The target is the periplasmic heavy metal sensor from an Acidobacteriaceae bacterium: MKTKMLAGLILAAFLGLNVAAQDWYHDREERYHGEGWRSQIFVQVRSDLDHVWSARHASDKERNRLERTKQELTQLQAKLDAGRFDNGTLNDVIDSIRKSANDDRLSPRDRAVLSDDVNRLKDYQDNHNHWKR

The starting design, which serves as the first template: SKFRKDMKKYSKRAVDETKEQILQAEAALKVVEELLAEDPSDELKEEKKQLKSLKKILGKQLKRKEKQMKVNAKAVEAEVAEEERERERERERE

Structure prediction before any mutation:
């Protein structure tokens, strides 16, 4: 009994990094493929940013920028929930995430995720009156 | 890997779905324009305006999805290249 549990833990640990990474990227694609993501876009983009940087060493300057960006995403989500649009803050967030999307400390896969987030934020920016559909 | 295939597949699907939505908006716009020729009501004029706006929005989305498909393809190429470099390092250690 304990031997099977230990062997299962060792096998899971050996496979865990790849399995967790695959599950998260699949989950993200499904979240953005359905209809519900539009009302939660800034929460979802903040979650993507957290995931992408979770295992990386950021400099103090980069960490400060990332924390400011996450706070701005939280503010934007609260404004979206209230039916408000803040283009100035949205521009700041887009610029910051684009900088991360070009950061070679991130994997090509994670840079592609952030590039997609920039595109979704720009779609929101261009068409905010029509996102109710 | 499976995620590389999925990244390409999802990119292509997103582009194809948006193209279909544009075709549907164009078909609906054509119908509304024909109805306007028979009955120039304010309701039909508003419907035409909304369909034109939707078509414009979808056009911008299509351009961004096509760009993202290229970004995803480049990410796949970069991962394949990195794996080949790692396999050569392993062979050189033998």
């Amino acid at each position: 009994m304990k031997t099977k549990m230990l062997a299962g833990l060792i096998l899971a640990a050996f496979l865990g990094l790849n399995v967790a990474a695959q599950d998260w990227y699949h989950d993200r694609e499904e979240r953005y493929h359905g209809e519900g993501w539009r009302s939660q876009i800034f929460v979802q983009v903040r979650s993507d940013l957290d995931h992408v940087w979770s295992a990386r060493h950021a400099s103090d300057k980069e960490r400060n920028r990332l924390e400011r960006t996450k706070q701005e995403l939280t503010q934007l989500q609260a404004k979206l929930d209230a039916g408000r649009f803040d283009n100035g803050t949205l521009n700041d967030v887009i610029d910051s995430i684009r900088k991360s999307a070009n950061d070679d400390r991130l994997s090509p896969r994670d840079r592609a995720v952030l590039s997609d987030d920039v595109n979704r934020l720009k779609d929101y920016q261009d068409n905010h009156n029509h996102w109710k559909r | 890997s499976k995620f590389r295939k999925d990244m390409k597949k999802y990119s292509k699907r997103a582009v194809d779905e948006t193209k279909e939505q544009i075709l549907q908006a164009e078909a609906a716009l054509k119908v509304v324009e024909e109805l306007l020729a028979e009955d120039p009501s304010d309701e039909l004029k508003e419907e035409k305006k909304q369909l034109k706006s939707l078509k414009k929005i979808l056009g911008k989305q299509l351009k961004r999805k096509e760009k993202q498909m290229k970004v995803n393809a480049k990410a796949v190429e970069a991962e394949v290249a990195e794996e080949e470099r790692e396999r050569e390092r392993e062979r050189e250690r033998e």

Every structure and every change in binding described here is computed; none has been measured.

## Candidate 1: A to I at position 75

A75 lies on the binder's second helix, where its small side chain rests against P108 of the target. The mutation keeps the residue nonpolar but makes it much bulkier.

The candidate is predicted to bind more weakly, so the template stays. I75 still meets P108, but the binder settles differently: V71 loses A112, A78 loses P108, and the binder's R4 comes near the target's R109, positive beside positive. The likely problem is size, with the larger side chain disturbing its neighbors' packing.

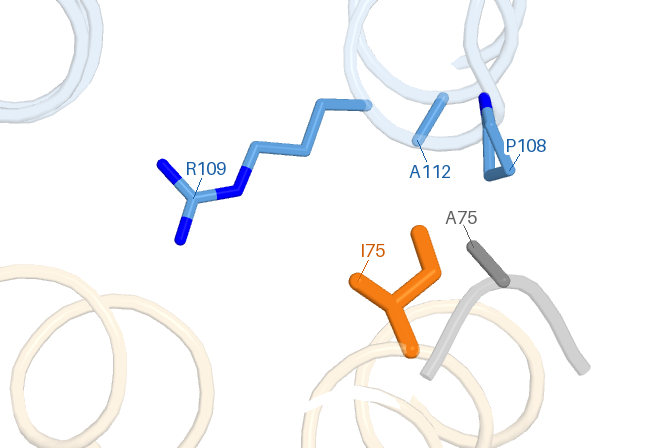
A to I at position 75, with target residues P108, R109 and A112; the old side chain is gray, the new one orange and the target blue. Only one of the repeated predictions is pictured each time, with dashes for its possible hydrogen bonds; the discussion ignores those that don't recur across predictions.

## Candidate 2: L to V at position 54

L54, also on helix 2, has only a marginal contact with the target's R133. Valine is slightly smaller and equally nonpolar.

The predicted effect is close to nil, and the template is kept. V54 grazes H130 and W131 instead of R133. Exchanging one nonpolar side chain for another at the edge of the contact probably changes little.

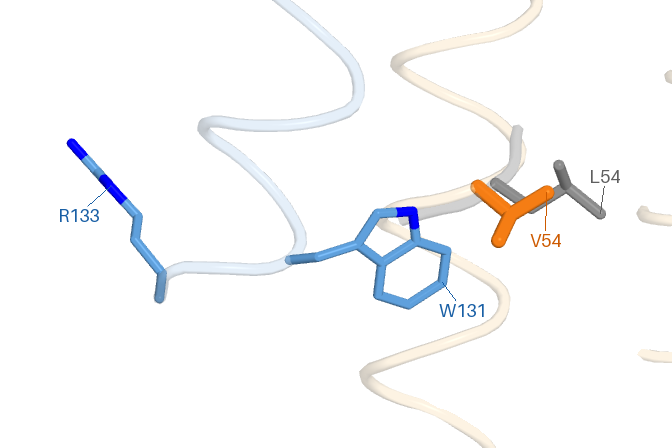
L to V at position 54, with target residues W131 and R133.

## Candidate 3: K to Y at position 60

K60 sits on helix 2 and makes slight contact with D126 of the target. The mutation replaces a positively charged chain with an aromatic, uncharged one.

By the score this candidate is far inferior, and the template is unchanged. The model finds no reliable placement for the variant, so there are no new contacts to read. One plausible cause is the loss of a positive charge near the acidic D126, though so light a contact hardly accounts for so large an effect.

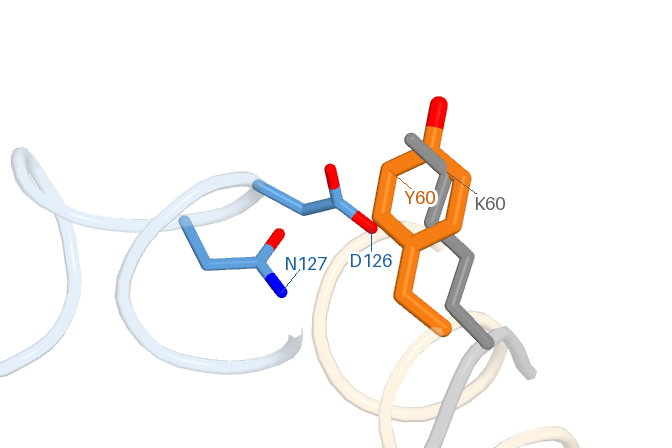
K to Y at position 60, the variant laid onto the earlier design's pose, with target residues D126 and N127.

## Candidate 4: K to Q at position 2

K2 is near the start of helix 1, just reaching the target's H26. Glutamine is polar like lysine but carries no charge.

The predicted effect is strongly positive, and this candidate becomes the template. Q2 itself still only brushes H26. Elsewhere, M7 now rests against E29 and K65 forms a salt bridge with D123, while I57 loses N127. A neutral side chain may simply suit the site better than a positive one, but the local contacts do not explain the size of the gain.

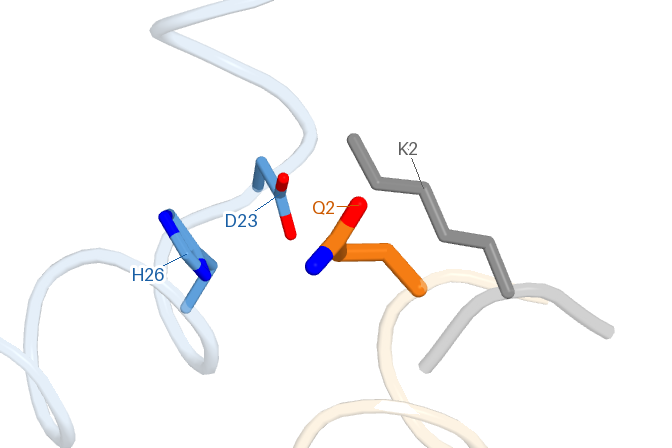
K to Q at position 2, with target residues D23 and H26.

## Candidate 5: Q to E at position 21, with E to D at position 79

Q21, on helix 1, has no lasting contact with the target. E79, on helix 2, forms a salt bridge with the target's R109. The first mutation adds a negative charge; the second keeps the charge on a shorter side chain.

The pair is predicted to bind more tightly than the template and replaces it. D79 preserves the salt bridge with R109, and E21 still touches nothing consistently. I57 regains N127 but loses H130, R13 loses H33, and S53 loses its hydrogen bond to H130. This balance does not explain the improvement, nor can it be assigned to either mutation.

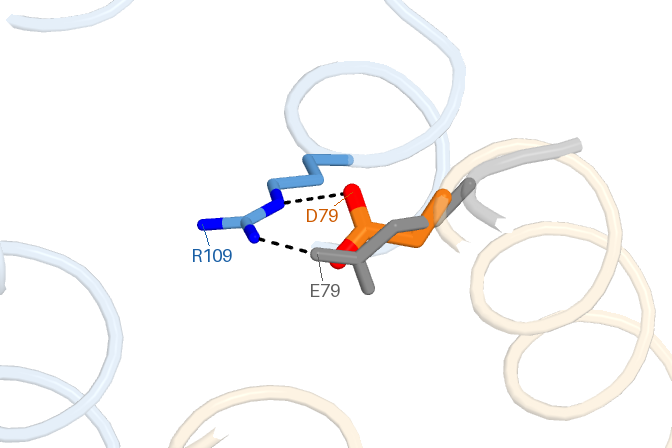
E to D at position 79, with target residue R109.

## Candidate 6: Q to E at position 2

In the current template, Q2 lies against H26 of the target. Glutamate is close to glutamine in size but negatively charged.

The candidate is far inferior by the score, and the template stands. E2 has no lasting contact with the target, so the touch on H26 is gone. Since lysine also ranked below glutamine here, the site seems to prefer a neutral polar side chain to a charge of either sign.

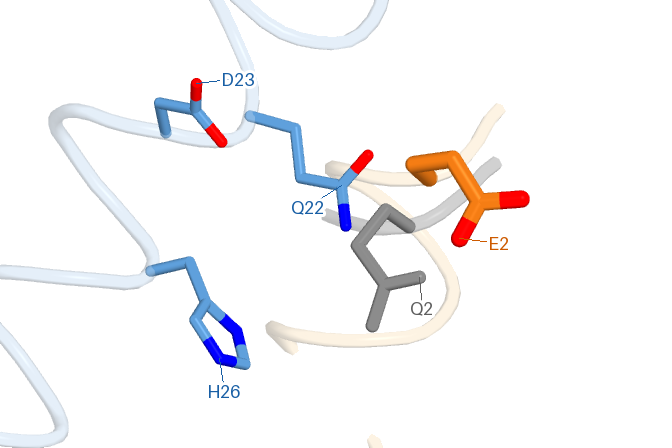
Q to E at position 2, with target residues Q22, D23 and H26.

## Candidate 7: R to Y at position 13, with R to Y at position 64

R13, on helix 1, comes only marginally close to the target's H33. R64, on helix 2, does much more: it lies along N119 and K122, forms salt bridges with D123 and D126, and its backbone hydrogen-bonds to N119. Both mutations remove a positive charge.

Predicted binding is much weaker, and the template remains. No trustworthy arrangement emerges for the variant. Tyrosine cannot form R64's salt bridges, which is a likely reason, but the two mutations are not separated here.

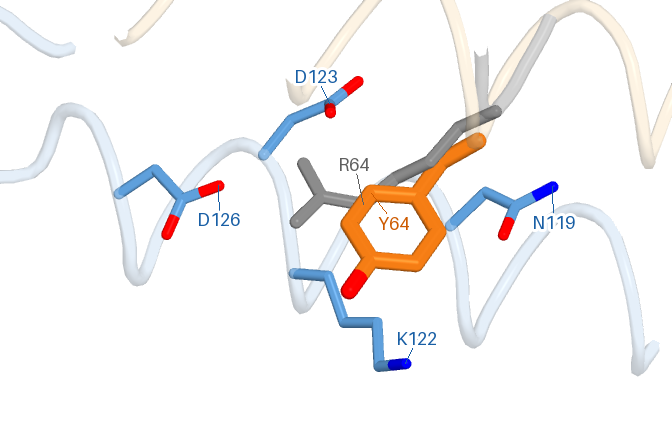
R to Y at position 64, the variant laid onto the earlier design's pose, with target residues N119, K122, D123 and D126.

## Candidate 8: F to W at position 3, with I to V at position 57

F3, near the start of helix 1, lies against the target's R109. I57, on helix 2, lies against N127. One mutation enlarges an aromatic residue; the other trims a nonpolar one.

The predicted effect is negative, so the template is retained. Yet contacts are added: W3 reaches Y25 as well as R109, and V57 meets D126 as well as N127. One possible cost is the binder's K65 moving close to the target's R120, since both are positive. Neither mutation can be blamed alone.

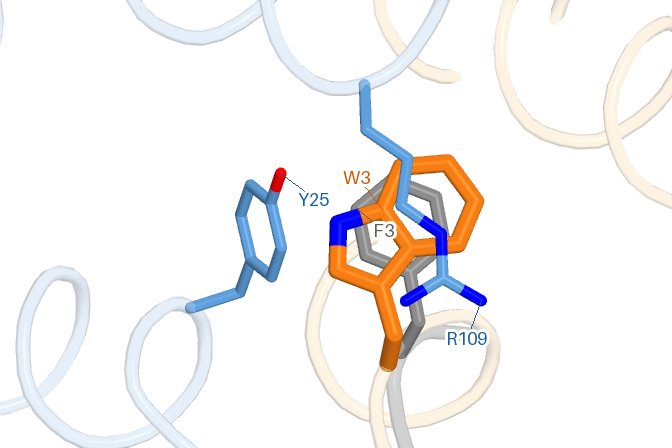
F to W at position 3, with target residues Y25 and R109.

## Candidate 9: F to W at position 3, with R to Q at position 4

F3 again starts against R109. Its neighbor R4 has no consistent contact with the target, and the mutation to glutamine removes its positive charge.

This candidate is inferior by the score and is set aside. W3 once more touches both Y25 and R109, while Q4 remains without a lasting partner. The contacts do not show why binding is predicted to weaken, and the pair leaves the cause open.

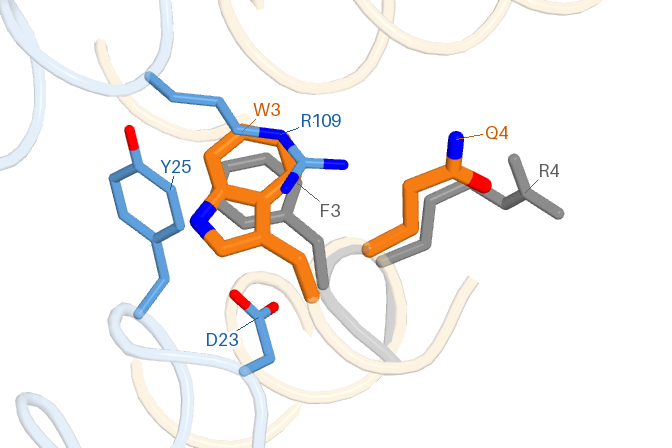
F to W at position 3 and R to Q at position 4, with target residues D23, Y25 and R109.

## Candidate 10: R to P at position 64

Here R64 is changed alone. In the template it contacts N119 and K122, pairs with D123 and D126, and hydrogen-bonds to N119 through its backbone.

The predicted effect is strongly negative, leaving the template in place. The variant has no dependable modelled position. Proline has no charge to offer the two aspartates and tends to disrupt helices, so either property could be responsible.

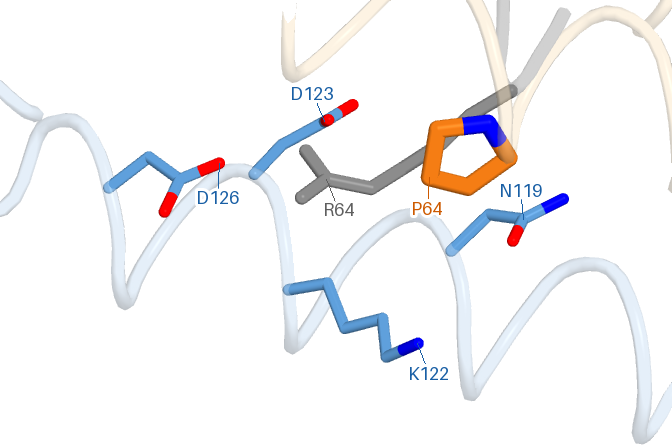
R to P at position 64, the variant laid onto the earlier design's pose, with target residues N119, K122, D123 and D126.

## Candidate 11: F to W at position 3, with Q to D at position 50

F3 keeps its contact with R109 in the template. Q50, on helix 2, has no steady partner on the target; aspartate gives it a negative charge.

The pair is predicted to bind more weakly, and the template holds. W3 spans Y25 and R109, and D50 touches nothing consistently. Again, an added aromatic contact does not come with better predicted binding, and the contacts do not say why.

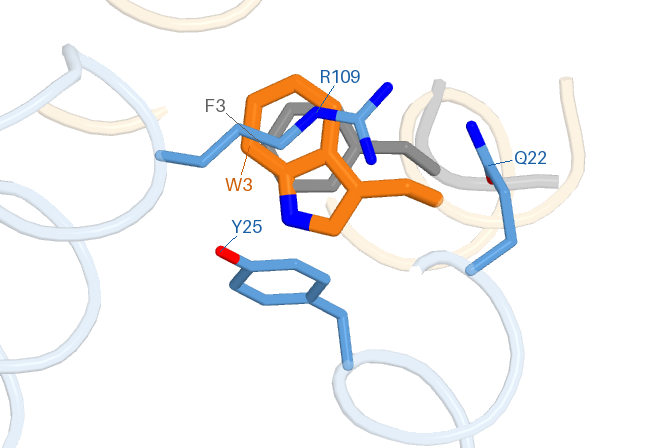
F to W at position 3, with target residues Q22, Y25 and R109.

## Candidate 12: Q to L at position 68, with A to V at position 75

Q68, on helix 2, is richly connected: its side chain hydrogen-bonds to S115 and N119 and to the backbone of A112 and D116, and it lies against S115 and D116. A75 sits against P108.

The candidate is far inferior by the score, so the template carries on. The binder takes up a different pose, in which neither L68 nor V75 has a lasting contact. Leucine's side chain cannot form hydrogen bonds, a likely contributor, though the valine's share is unknown.

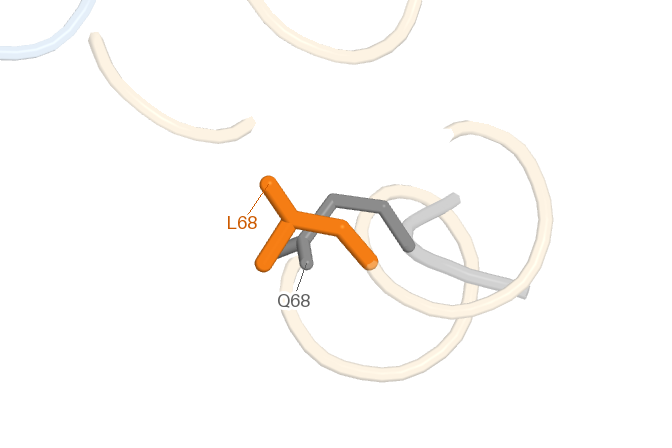
Q to L at position 68, the old binder laid onto the new pose, with no target residue close enough to be drawn.

## Candidate 13: Y to F at position 10

Y10, on helix 1, lies against the target's E29 and H33 and hydrogen-bonds to E30. Phenylalanine keeps the aromatic ring and removes only the hydroxyl group.

Predicted binding falls sharply, and the template is kept. The model gives no reliable placement for the variant. Because the ring is retained, the lost hydroxyl, and with it the hydrogen bond to E30, is the likeliest cause.

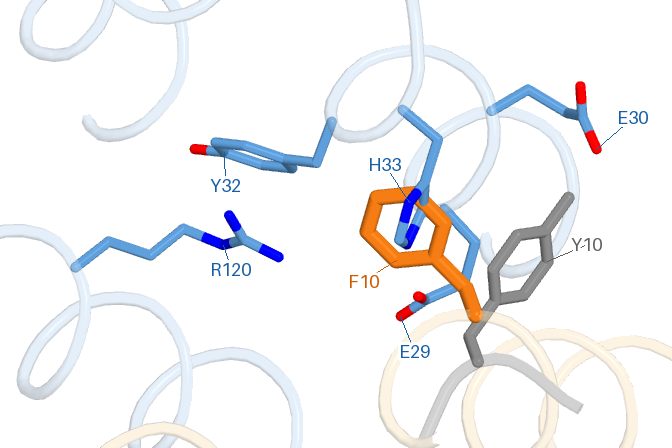
Y to F at position 10, the variant laid onto the earlier design's pose, with target residues E29, E30, Y32, H33 and R120.

## Candidate 14: F to W at position 3

This time the mutation at position 3 stands alone. F3 contacts R109 in the template.

The candidate is inferior by the score, and the template does not change. W3 touches Y25 and R109, just as it did in the pairs. Tryptophan is therefore enough by itself to lower the predicted binding. Its greater size may fit less well, but the contacts do not show a penalty.

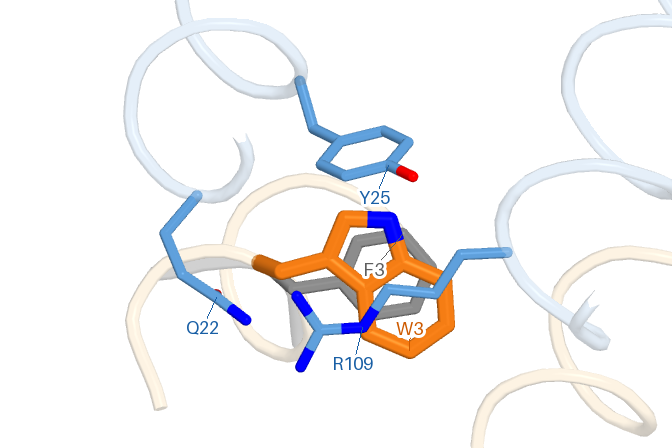
F to W at position 3, with target residues Q22, Y25 and R109.

## Candidate 15: S to Q at position 11, with R to Y at position 64

S11, on helix 1, has no consistent contact with the target. R64 has its salt bridges to D123 and D126 and its contacts with N119 and K122.

The predicted effect is strongly negative, and the template stays. No arrangement can be trusted for this variant either. Losing the positive charge opposite two aspartates is again a reasonable explanation, though the contribution of Q11 is not isolated.

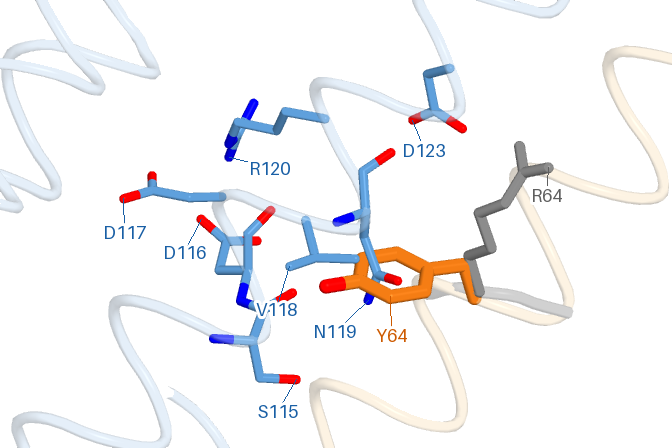
R to Y at position 64, the variant laid onto the earlier design's pose, with target residues S115, D116, D117, V118, N119, R120 and D123.

## Candidate 16: D to S at position 79

D79, on helix 2, holds the salt bridge with the target's R109. Serine is small and polar but uncharged.

This candidate is predicted to bind much more weakly, and the template is unchanged. S79 has no lasting contact. On helix 1, R13 gains E30 and H33 and Y10 gains a hydrogen bond to H26, but D6 loses H26 and M7 loses E29. The missing negative charge opposite R109 is the likely cause.

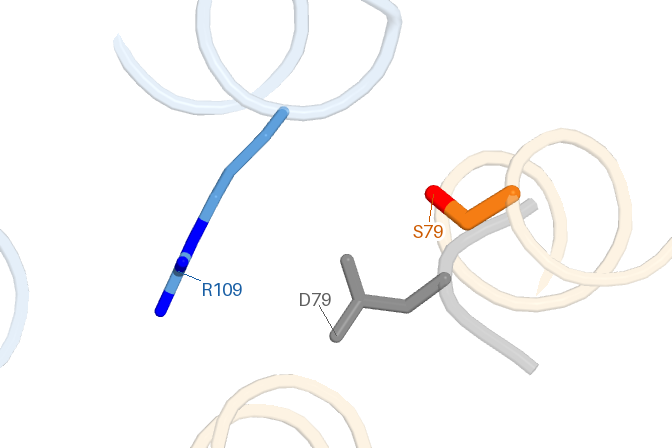
D to S at position 79, with target residue R109.

## The best design

The overall best is the template set by candidate 5, carrying Q2, E21 and D79. It is predicted to bind far more tightly than the starting design.

Its sequence: SQFRKDMKKYSKRAVDETKEEILQAEAALKVVEELLAEDPSDELKEEKKQLKSLKKILGKQLKRKEKQMKVNAKAVEADVAEEERERERERERE

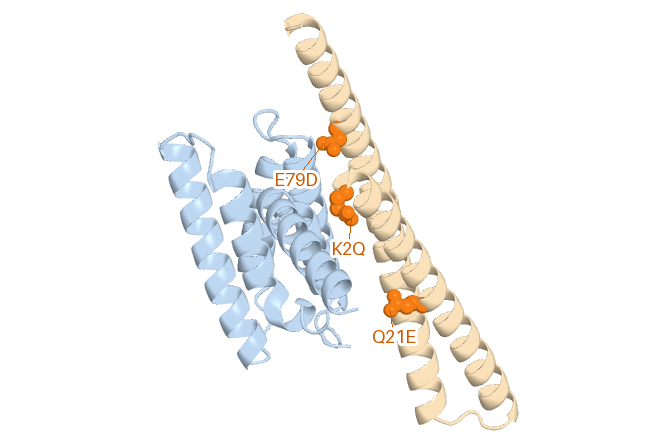
The whole final complex, with the target pale blue, the binder pale orange, and the side chains that differ from the start shown as orange spheres.

## What this target wants from a binder

The predictions favor matching charge and polarity along two helices. On helix 2, position 64 calls for arginine facing D123 and D126; proline alone, and tyrosine in two pairs, fared far worse. Position 79 needs an acid to meet R109: glutamate and aspartate both make the salt bridge, while serine does not. Whether aspartate is the better acid is unsettled, because it arrived together with E21. Lysine is favored over tyrosine at position 60.

Glutamine at position 68 appears valuable for its hydrogen bonds, and a small alanine at position 75 suits P108. Isoleucine alone was worse at 75, but the leucine and valine results came together and remain less certain.

On helix 1, position 10 favors tyrosine with its hydroxyl, position 3 favors phenylalanine over tryptophan, and position 2 favors neutral glutamine over either charge tried.

Things to avoid are bulk against P108, uncharged residues opposite D123, D126 or R109, and the assumption that more contacts mean better binding: tryptophan at position 3 gained one and still ranked lower.